# Shaping a minibinder for an LprI-domain protein

The target is a lysozyme inhibitor LprI N-terminal domain-containing protein from Enterobacteriaceae. Its binding site centres on a short loop and the helices on either side.

Target sequence: MDKTILFLIGTLLLCSHALAGECTIKDAEAAEQAVDHLTSWQALNDNFTRFYQCDEGSIAEGNSEAVIRLLVDKWEALPKLSVLTRQNAAFETWVLSHIDSTLDSGDLQTAVNLATSQCPASESALCQKIVKAAQAAIHESNS

Starting 65-residue minibinder: MSEELKKKGEELLERLRKRIEENPNGKVSISEEDEKLFIKVIEDLEPDDELEDKLVEAVKEIRRR

Structure prediction before any mutation:
Amino acid sequence: MDKTILFLIGTLLLCSHALAGECTIKDAEAAEQAVDHLTSWQALNDNFTRFYQCDEGSIAEGNSEAVIRLLVDKWEALPKLSVLTRQNAAFETWVLSHIDSTLDSGDLQTAVNLATSQCPASESALCQKIVKAAQAAIHESNS
Amino acid sequence: MSEELKKKGEELLERLRKRIEENPNGKVSISEEDEKLFIKVIEDLEPDDELEDKLVEAVKEIRRR
Repeated sequence: MDKTILFLIGTLLLCSHALAGECTIKDAEAAEQAVDHLTSWQALNDNFTRFYQCDEGSIAEGNSEAVIRLLVDKWEALPKLSVLTRQNAAFETWVLSHIDSTLDSGDLQTAVNLATSQCPASESALCQKIVKAAQAAIHESNS
Repeated sequence: MSEELKKKGEELLERLRKRIEENPNGKVSISEEDEKLFIKVIEDLEPDDELEDKLVEAVKEIRRR
């Protein structure tokens, strides 16, 4: 009786491997290699398009680090992020979700400071979303 | 993306770097017209990480002063 139940559970797990847009081993290897080259918002957007299905574990942590590095170290390129997120709302959601509690809280606070004190006049909405995500991440890290 | 916008971006970079060089410890400002050009170049420049990075660094240096 109990062995039959374990068999049915195993069968359900097999169905998940046939879904379109799955992260193959080849995809995961390529995504791991790409993470070290995400040094512009355009590169990050191209990476999102190619590998969003692989965004978990160490790949997700690398993506979050790329996001915070671009915000902190290349804040002046924010107009490029704005163009890309206006063209693709899914990319905006994805970027904001990577401003998370796995990141250094000092970097998160720097992003808050930049988005509040150096926000381009035309980017108020995007800056507010960045502040909200970074503050939530800081709060989660302190909990 | 036009060659003209890239050329304007390169000319902007040279203007900004010259102002930084001429005022090594003083305040430097960016004109309203150069701010608009910077934004347009960053938004519309074709993938060219080198020019983008150099412009970002120049503006970053000016704003830190």

The binder's second and third helices meet target loop residues K74, E76 and A77, along with helical D73, P79, K80 and V83. Every structure and outcome here is computed, not measured. Each variant swaps binder residues in the working design, meaning the best so far.

## I42→R

Binder I42, in helix 2, rests against target A77, P79 and K80. Arginine renders the binder far less potent in prediction. No reliable pose emerges, perhaps because a charged group suits this largely nonpolar patch poorly.

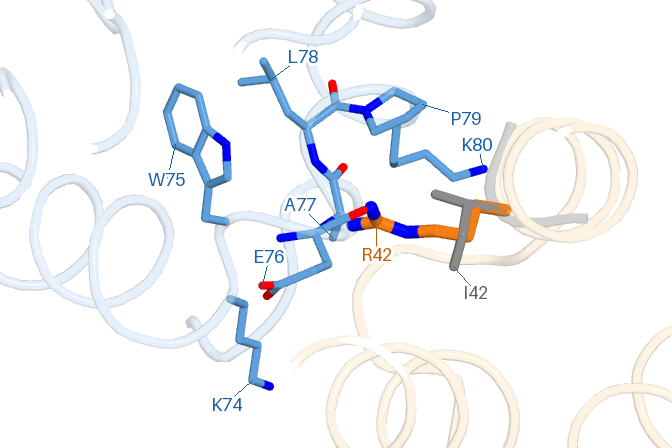
I42→R overlaid on the earlier pose, with the old side chain gray, the new orange, and target residues including A77, P79 and K80 blue. Here and below, any dashes link polar atoms that lie close in one sampled model; the text counts only contacts that most of the models share.

## F38→G

Binder F38, in helix 2, lies against target E76. With glycine, predicted binding is far worse than the working design's. The pose becomes uncertain, plausibly because glycine both removes the ring and loosens the helix.

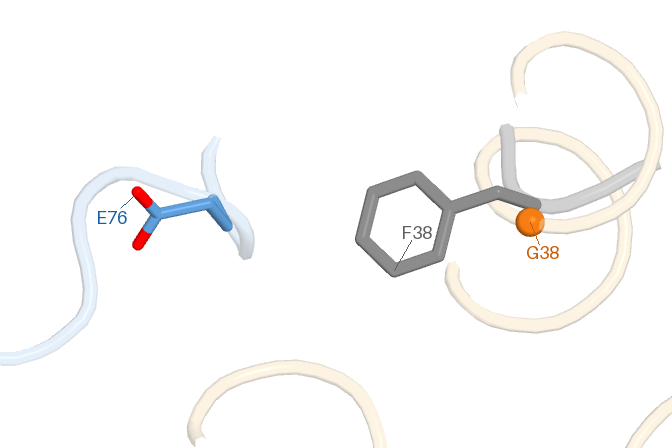
F38→G beside target E76.

## E43→W

Binder E43, in helix 2, touches target P79 and V83, makes a backbone hydrogen bond with K80, and sits near like-charged E123. Put simply, tryptophan is expected to make the binder stick far less tightly. It cannot be placed reliably, suggesting that bulk outweighs any relief of repulsion.

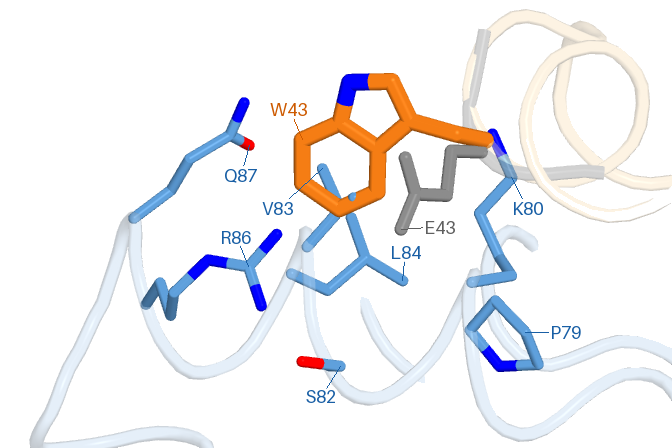
E43→W overlaid on the earlier pose, near target P79, K80 and V83.

## E43→F

Phenylalanine replaces the same glutamate beside target P79 and V83. This variant greatly underperforms the working design in prediction. Again no dependable pose appears, so aromatic rings seem unsuitable here.

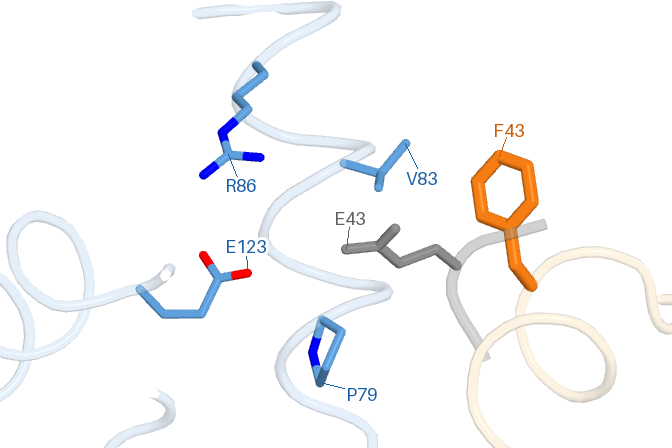
E43→F beside target P79, V83, R86 and E123.

## D49→E

Binder D49, in helix 3, only grazes target S40. Glutamate is a predicted gain for binding and joins the working design. It rests against S40 and hydrogen-bonds to target T39 and S40, probably because the extra methylene brings its carboxylate within reach.

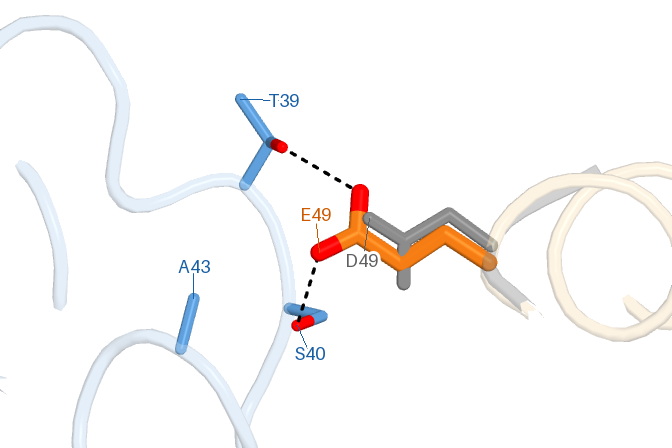
D49→E beside target T39, S40 and A43.

## D53→E/V56→A

In binder helix 3, D53 forms a salt bridge with target K74, while V56 touches target K74, E76 and A77. The pair sharply weakens modelled binding. The pose is unresolved; altered bridge geometry or lost nonpolar bulk could be responsible.

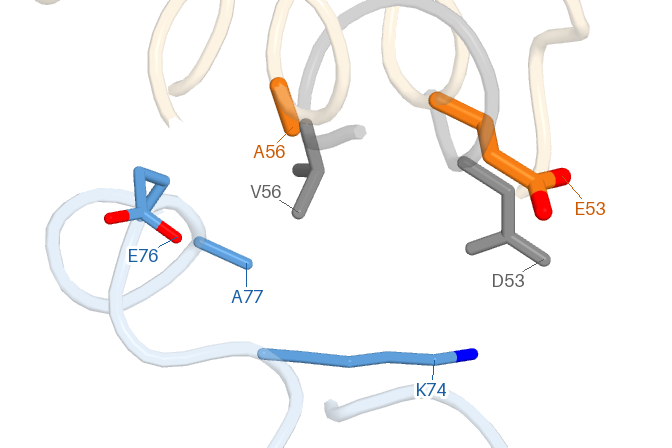
D53→E/V56→A beside target K74, E76 and A77.

## R63→V

Binder R63, in helix 3, brushes target E76. Valine leaves the binder with far lower predicted potency. No trustworthy pose remains, which so faint an original contact does not explain.

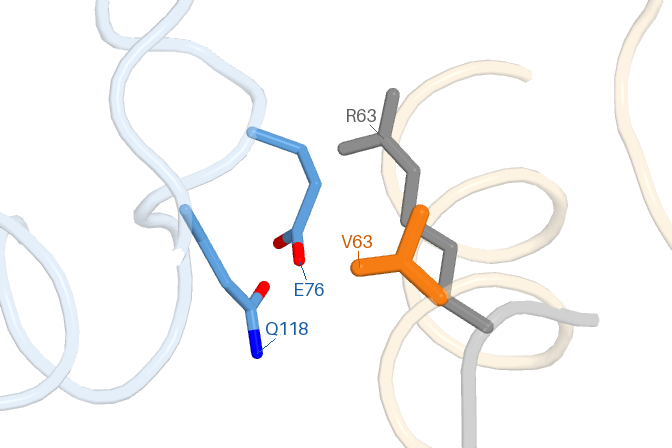
R63→V beside target E76 and Q118.

## E49→F

Binder E49 hydrogen-bonds to target T39 and S40. Against the working design, phenylalanine is computed to be far worse. The ring still touches S40 but cannot make those bonds, suggesting that polar pairing matters here.

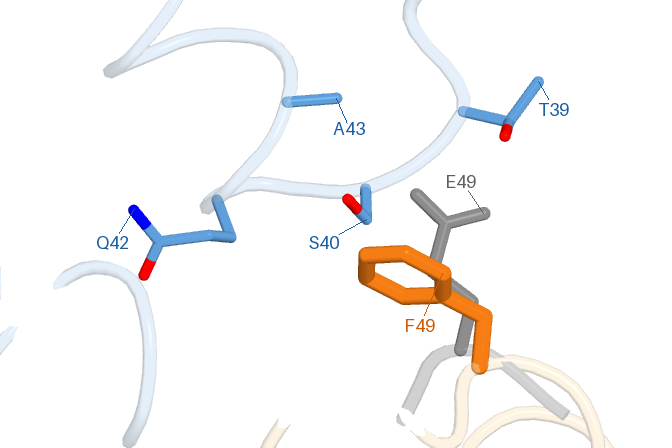
E49→F beside target T39, S40 and Q42.

## E43→G/K60→R

Binder E43 touches target P79 and V83, while binder K60, in helix 3, touches target E76 and hydrogen-bonds to D73's backbone. With both swaps, the binder is expected to stick less tightly. R60 adds a bond to target V72's backbone and a salt bridge with E76, but G43 only skims the surface. The cost of glycine may outweigh those additions, though neither swap is tested alone.

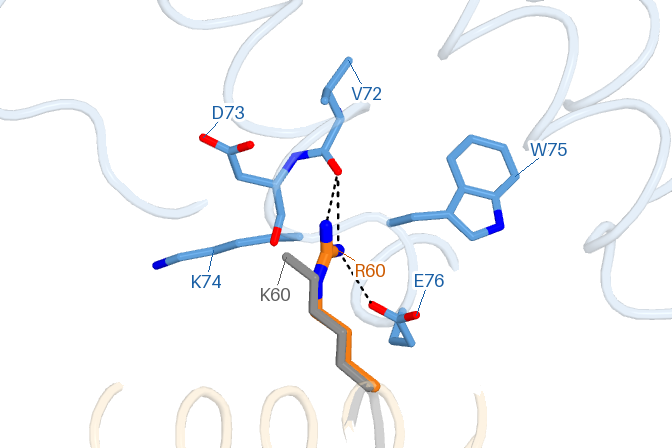
K60→R beside target V72, D73 and E76.

## I42→L

Leucine replaces its isomer at binder position 42, against target A77, P79 and K80. In prediction, it falls far short of the working design. L42 keeps A77 and P79 but loses K80, and binder E43 loses its backbone bond to K80. Side-chain shape therefore seems to matter alongside hydrophobicity.

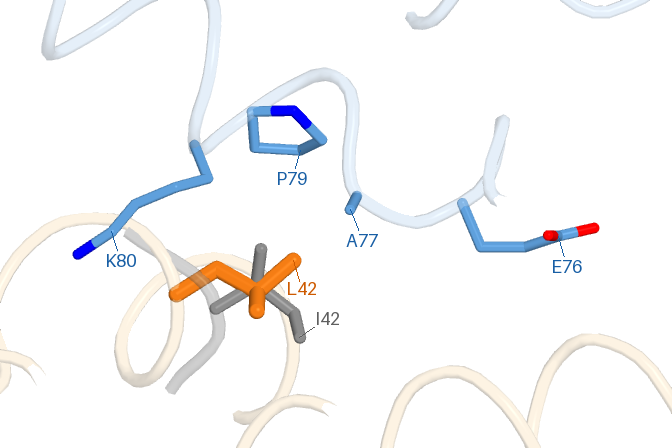
I42→L beside target A77, P79 and K80.

## I42→Y/E49→Y

Binder I42 sits on the target's P79 patch, and binder E49 bonds to target T39 and S40. Two tyrosines are a large predicted loss for binding. No pose is convincing, and either ring could be responsible, since both positions have proved sensitive.

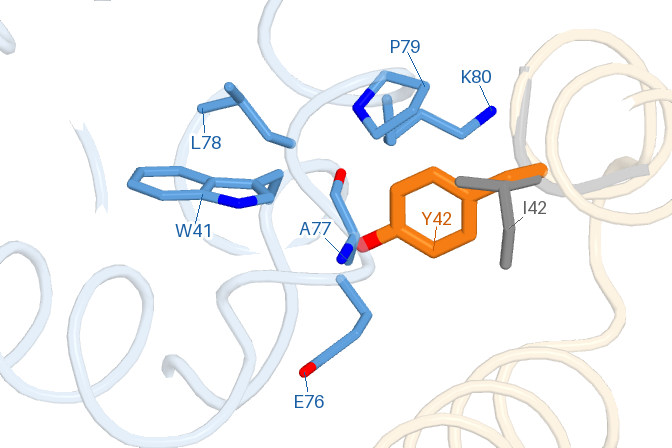
I42→Y overlaid on the earlier pose, near target W41, A77 and P79.

## V56→K

Binder V56 nestles against target K74, E76 and A77. Lysine greatly weakens computed binding. Placement becomes uncertain, perhaps because a long, positive side chain crowds the loop and repels K74.

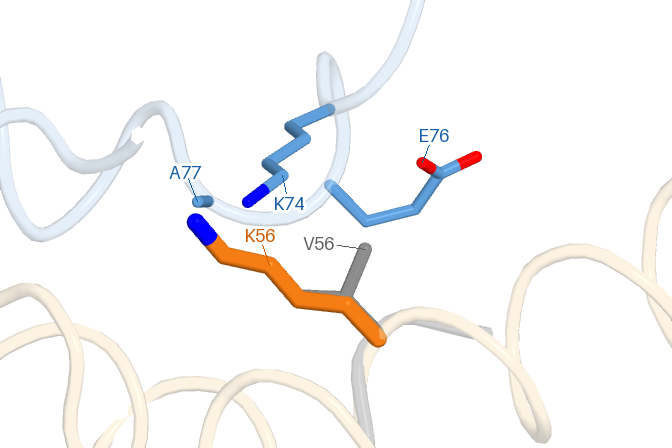
V56→K overlaid on the earlier pose, near target K74, E76 and A77.

## E57→N

Binder E57, in helix 3, makes only glancing contact with target D73. Asparagine renders the binder more potent in prediction and is carried forward.

N57 has no consistent target contact, but binder R64 now hydrogen-bonds to target V72's backbone, forms a salt bridge with E76 and touches L114. Removing a negative charge near D73 may let the helix settle more favorably.

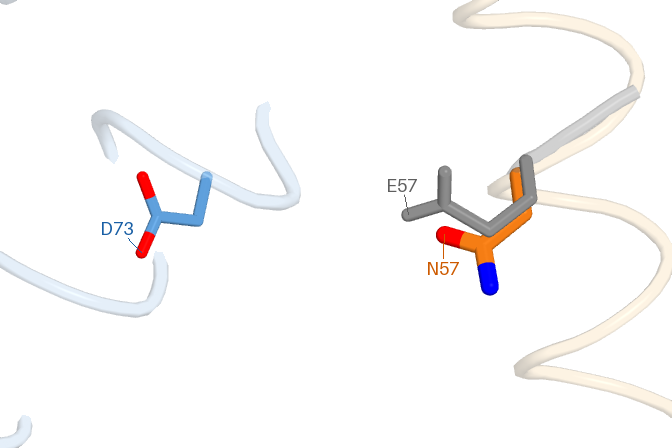
E57→N beside target D73.

## I42→M/P47→I

Binder I42 touches target A77, P79 and K80, and by now makes a backbone hydrogen bond with K80. Binder P47, in a loop, touches target Q42. Predicted binding is better than the working design's, and both swaps are kept.

M42 retains P79 and the backbone bond, while I47 merely brushes target K80. Binder E43 gains a salt bridge with target R86, binder D44 takes over E43's backbone bond to K80, and binder L45 reaches target V83. Binder E49 stops pressing against target S40. The loop region seems to reseat itself, though neither swap can be credited alone.

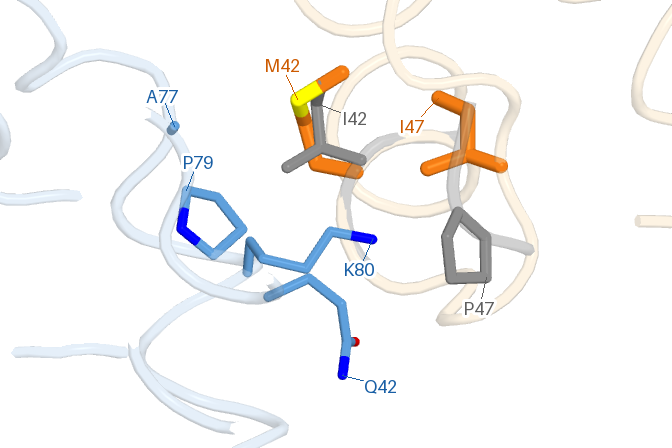
I42→M/P47→I beside target Q42, A77, P79 and K80.

## D44→P/L45→Y

In the binder's loop, D44 makes a backbone bond with target K80, and L45 lies against target V83 and L84. These swaps are expected to make the binder hold far less tightly. No firm pose results; proline may constrain the loop, or tyrosine may overfill the nonpolar contact.

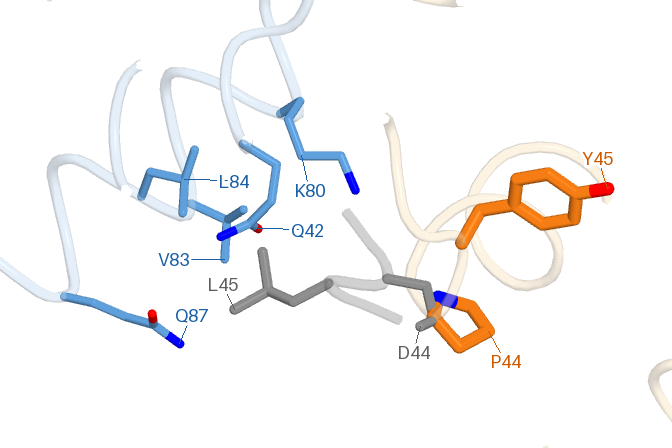
D44→P/L45→Y overlaid on the earlier pose, near target K80, V83 and L84.

## E43→D/L45→F

Binder E43 touches target P79 and pairs with R86, while binder L45 covers target V83 and L84. The variant trails the working design by a wide predicted margin.

D43 keeps the salt bridge but trades P79 for V83, and F45 trades L84 for target Q87. Binder M42 and V56 gain contact with target A77 and E76, respectively. However, binder F38 leaves E76, and target K80 loses its backbone bond with binder M42 and its salt bridge with binder E52. Together, the swaps appear to disturb the wider interface.

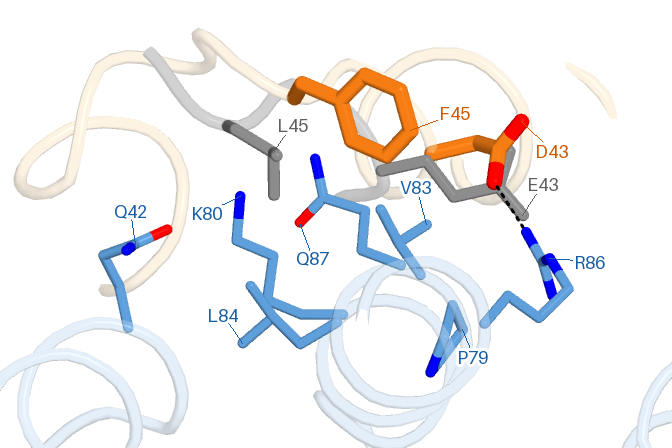
E43→D/L45→F beside target V83, L84, R86 and Q87.

## R64→P

Binder R64, at the end of helix 3, engages target V72, E76 and L114. Proline is a large loss for modelled binding. It makes no lasting target contact, the pose shifts, and binder V56 leaves target K74. Losing arginine's reach and charge probably contributes, as may distortion of the helix.

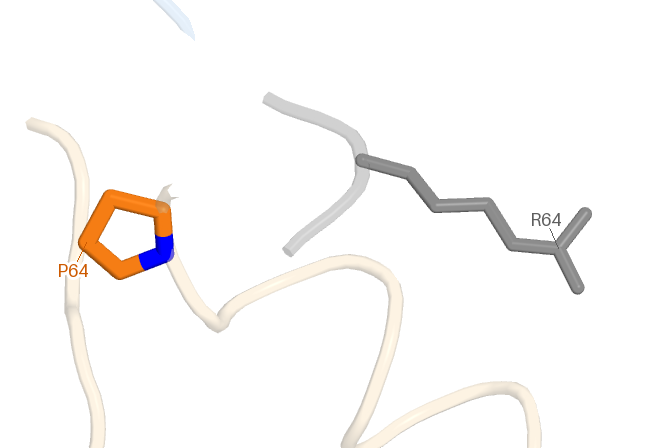
R64→P with the old binder overlaid on the new pose and no target residue close enough to draw.

## The final design

The best design carries I42→M/P47→I/D49→E/E57→N. It is predicted to bind far better than the start, with a confidently modelled interface.

Final sequence: MSEELKKKGEELLERLRKRIEENPNGKVSISEEDEKLFIKVMEDLEIDEELEDKLVNAVKEIRRR

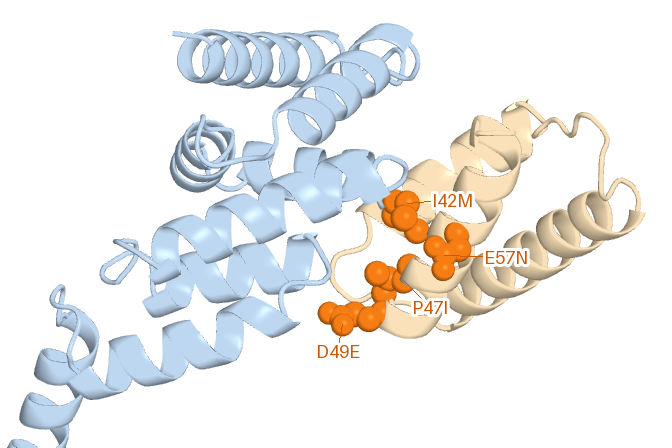
The final complex, with the target pale blue, the binder pale orange and side chains that differ from the start as orange spheres.

## What this target wants

Along the target's P79–L84 stretch, the predictions favor nonpolar, non-aromatic side chains: binder I39 and M42 on P79, and binder L45 on V83 and L84. Target K80 is held by backbone bonds with binder M42 and D44.

Around that patch, they favor acids. Binder E43, E52 and D53 pair with target R86, K80 and K74, respectively, and binder E49 hydrogen-bonds to target S40.

At the target's K74–A77 loop, they favor the nonpolar surfaces of binder F38, V56 and V59. The long, basic binder residues K60 and R64 reach target E76 and the backbone of D73 and V72, respectively. Neutral asparagine is preferred to glutamate at binder position 57.

In the binder, the predictions argue against arginine or leucine at 42, aromatics at 43 or 49, glycine at 38, lysine at 56, valine at 63 and proline at 64. Even conservative swaps deserve caution, because this surface appears sensitive to side-chain length and branching.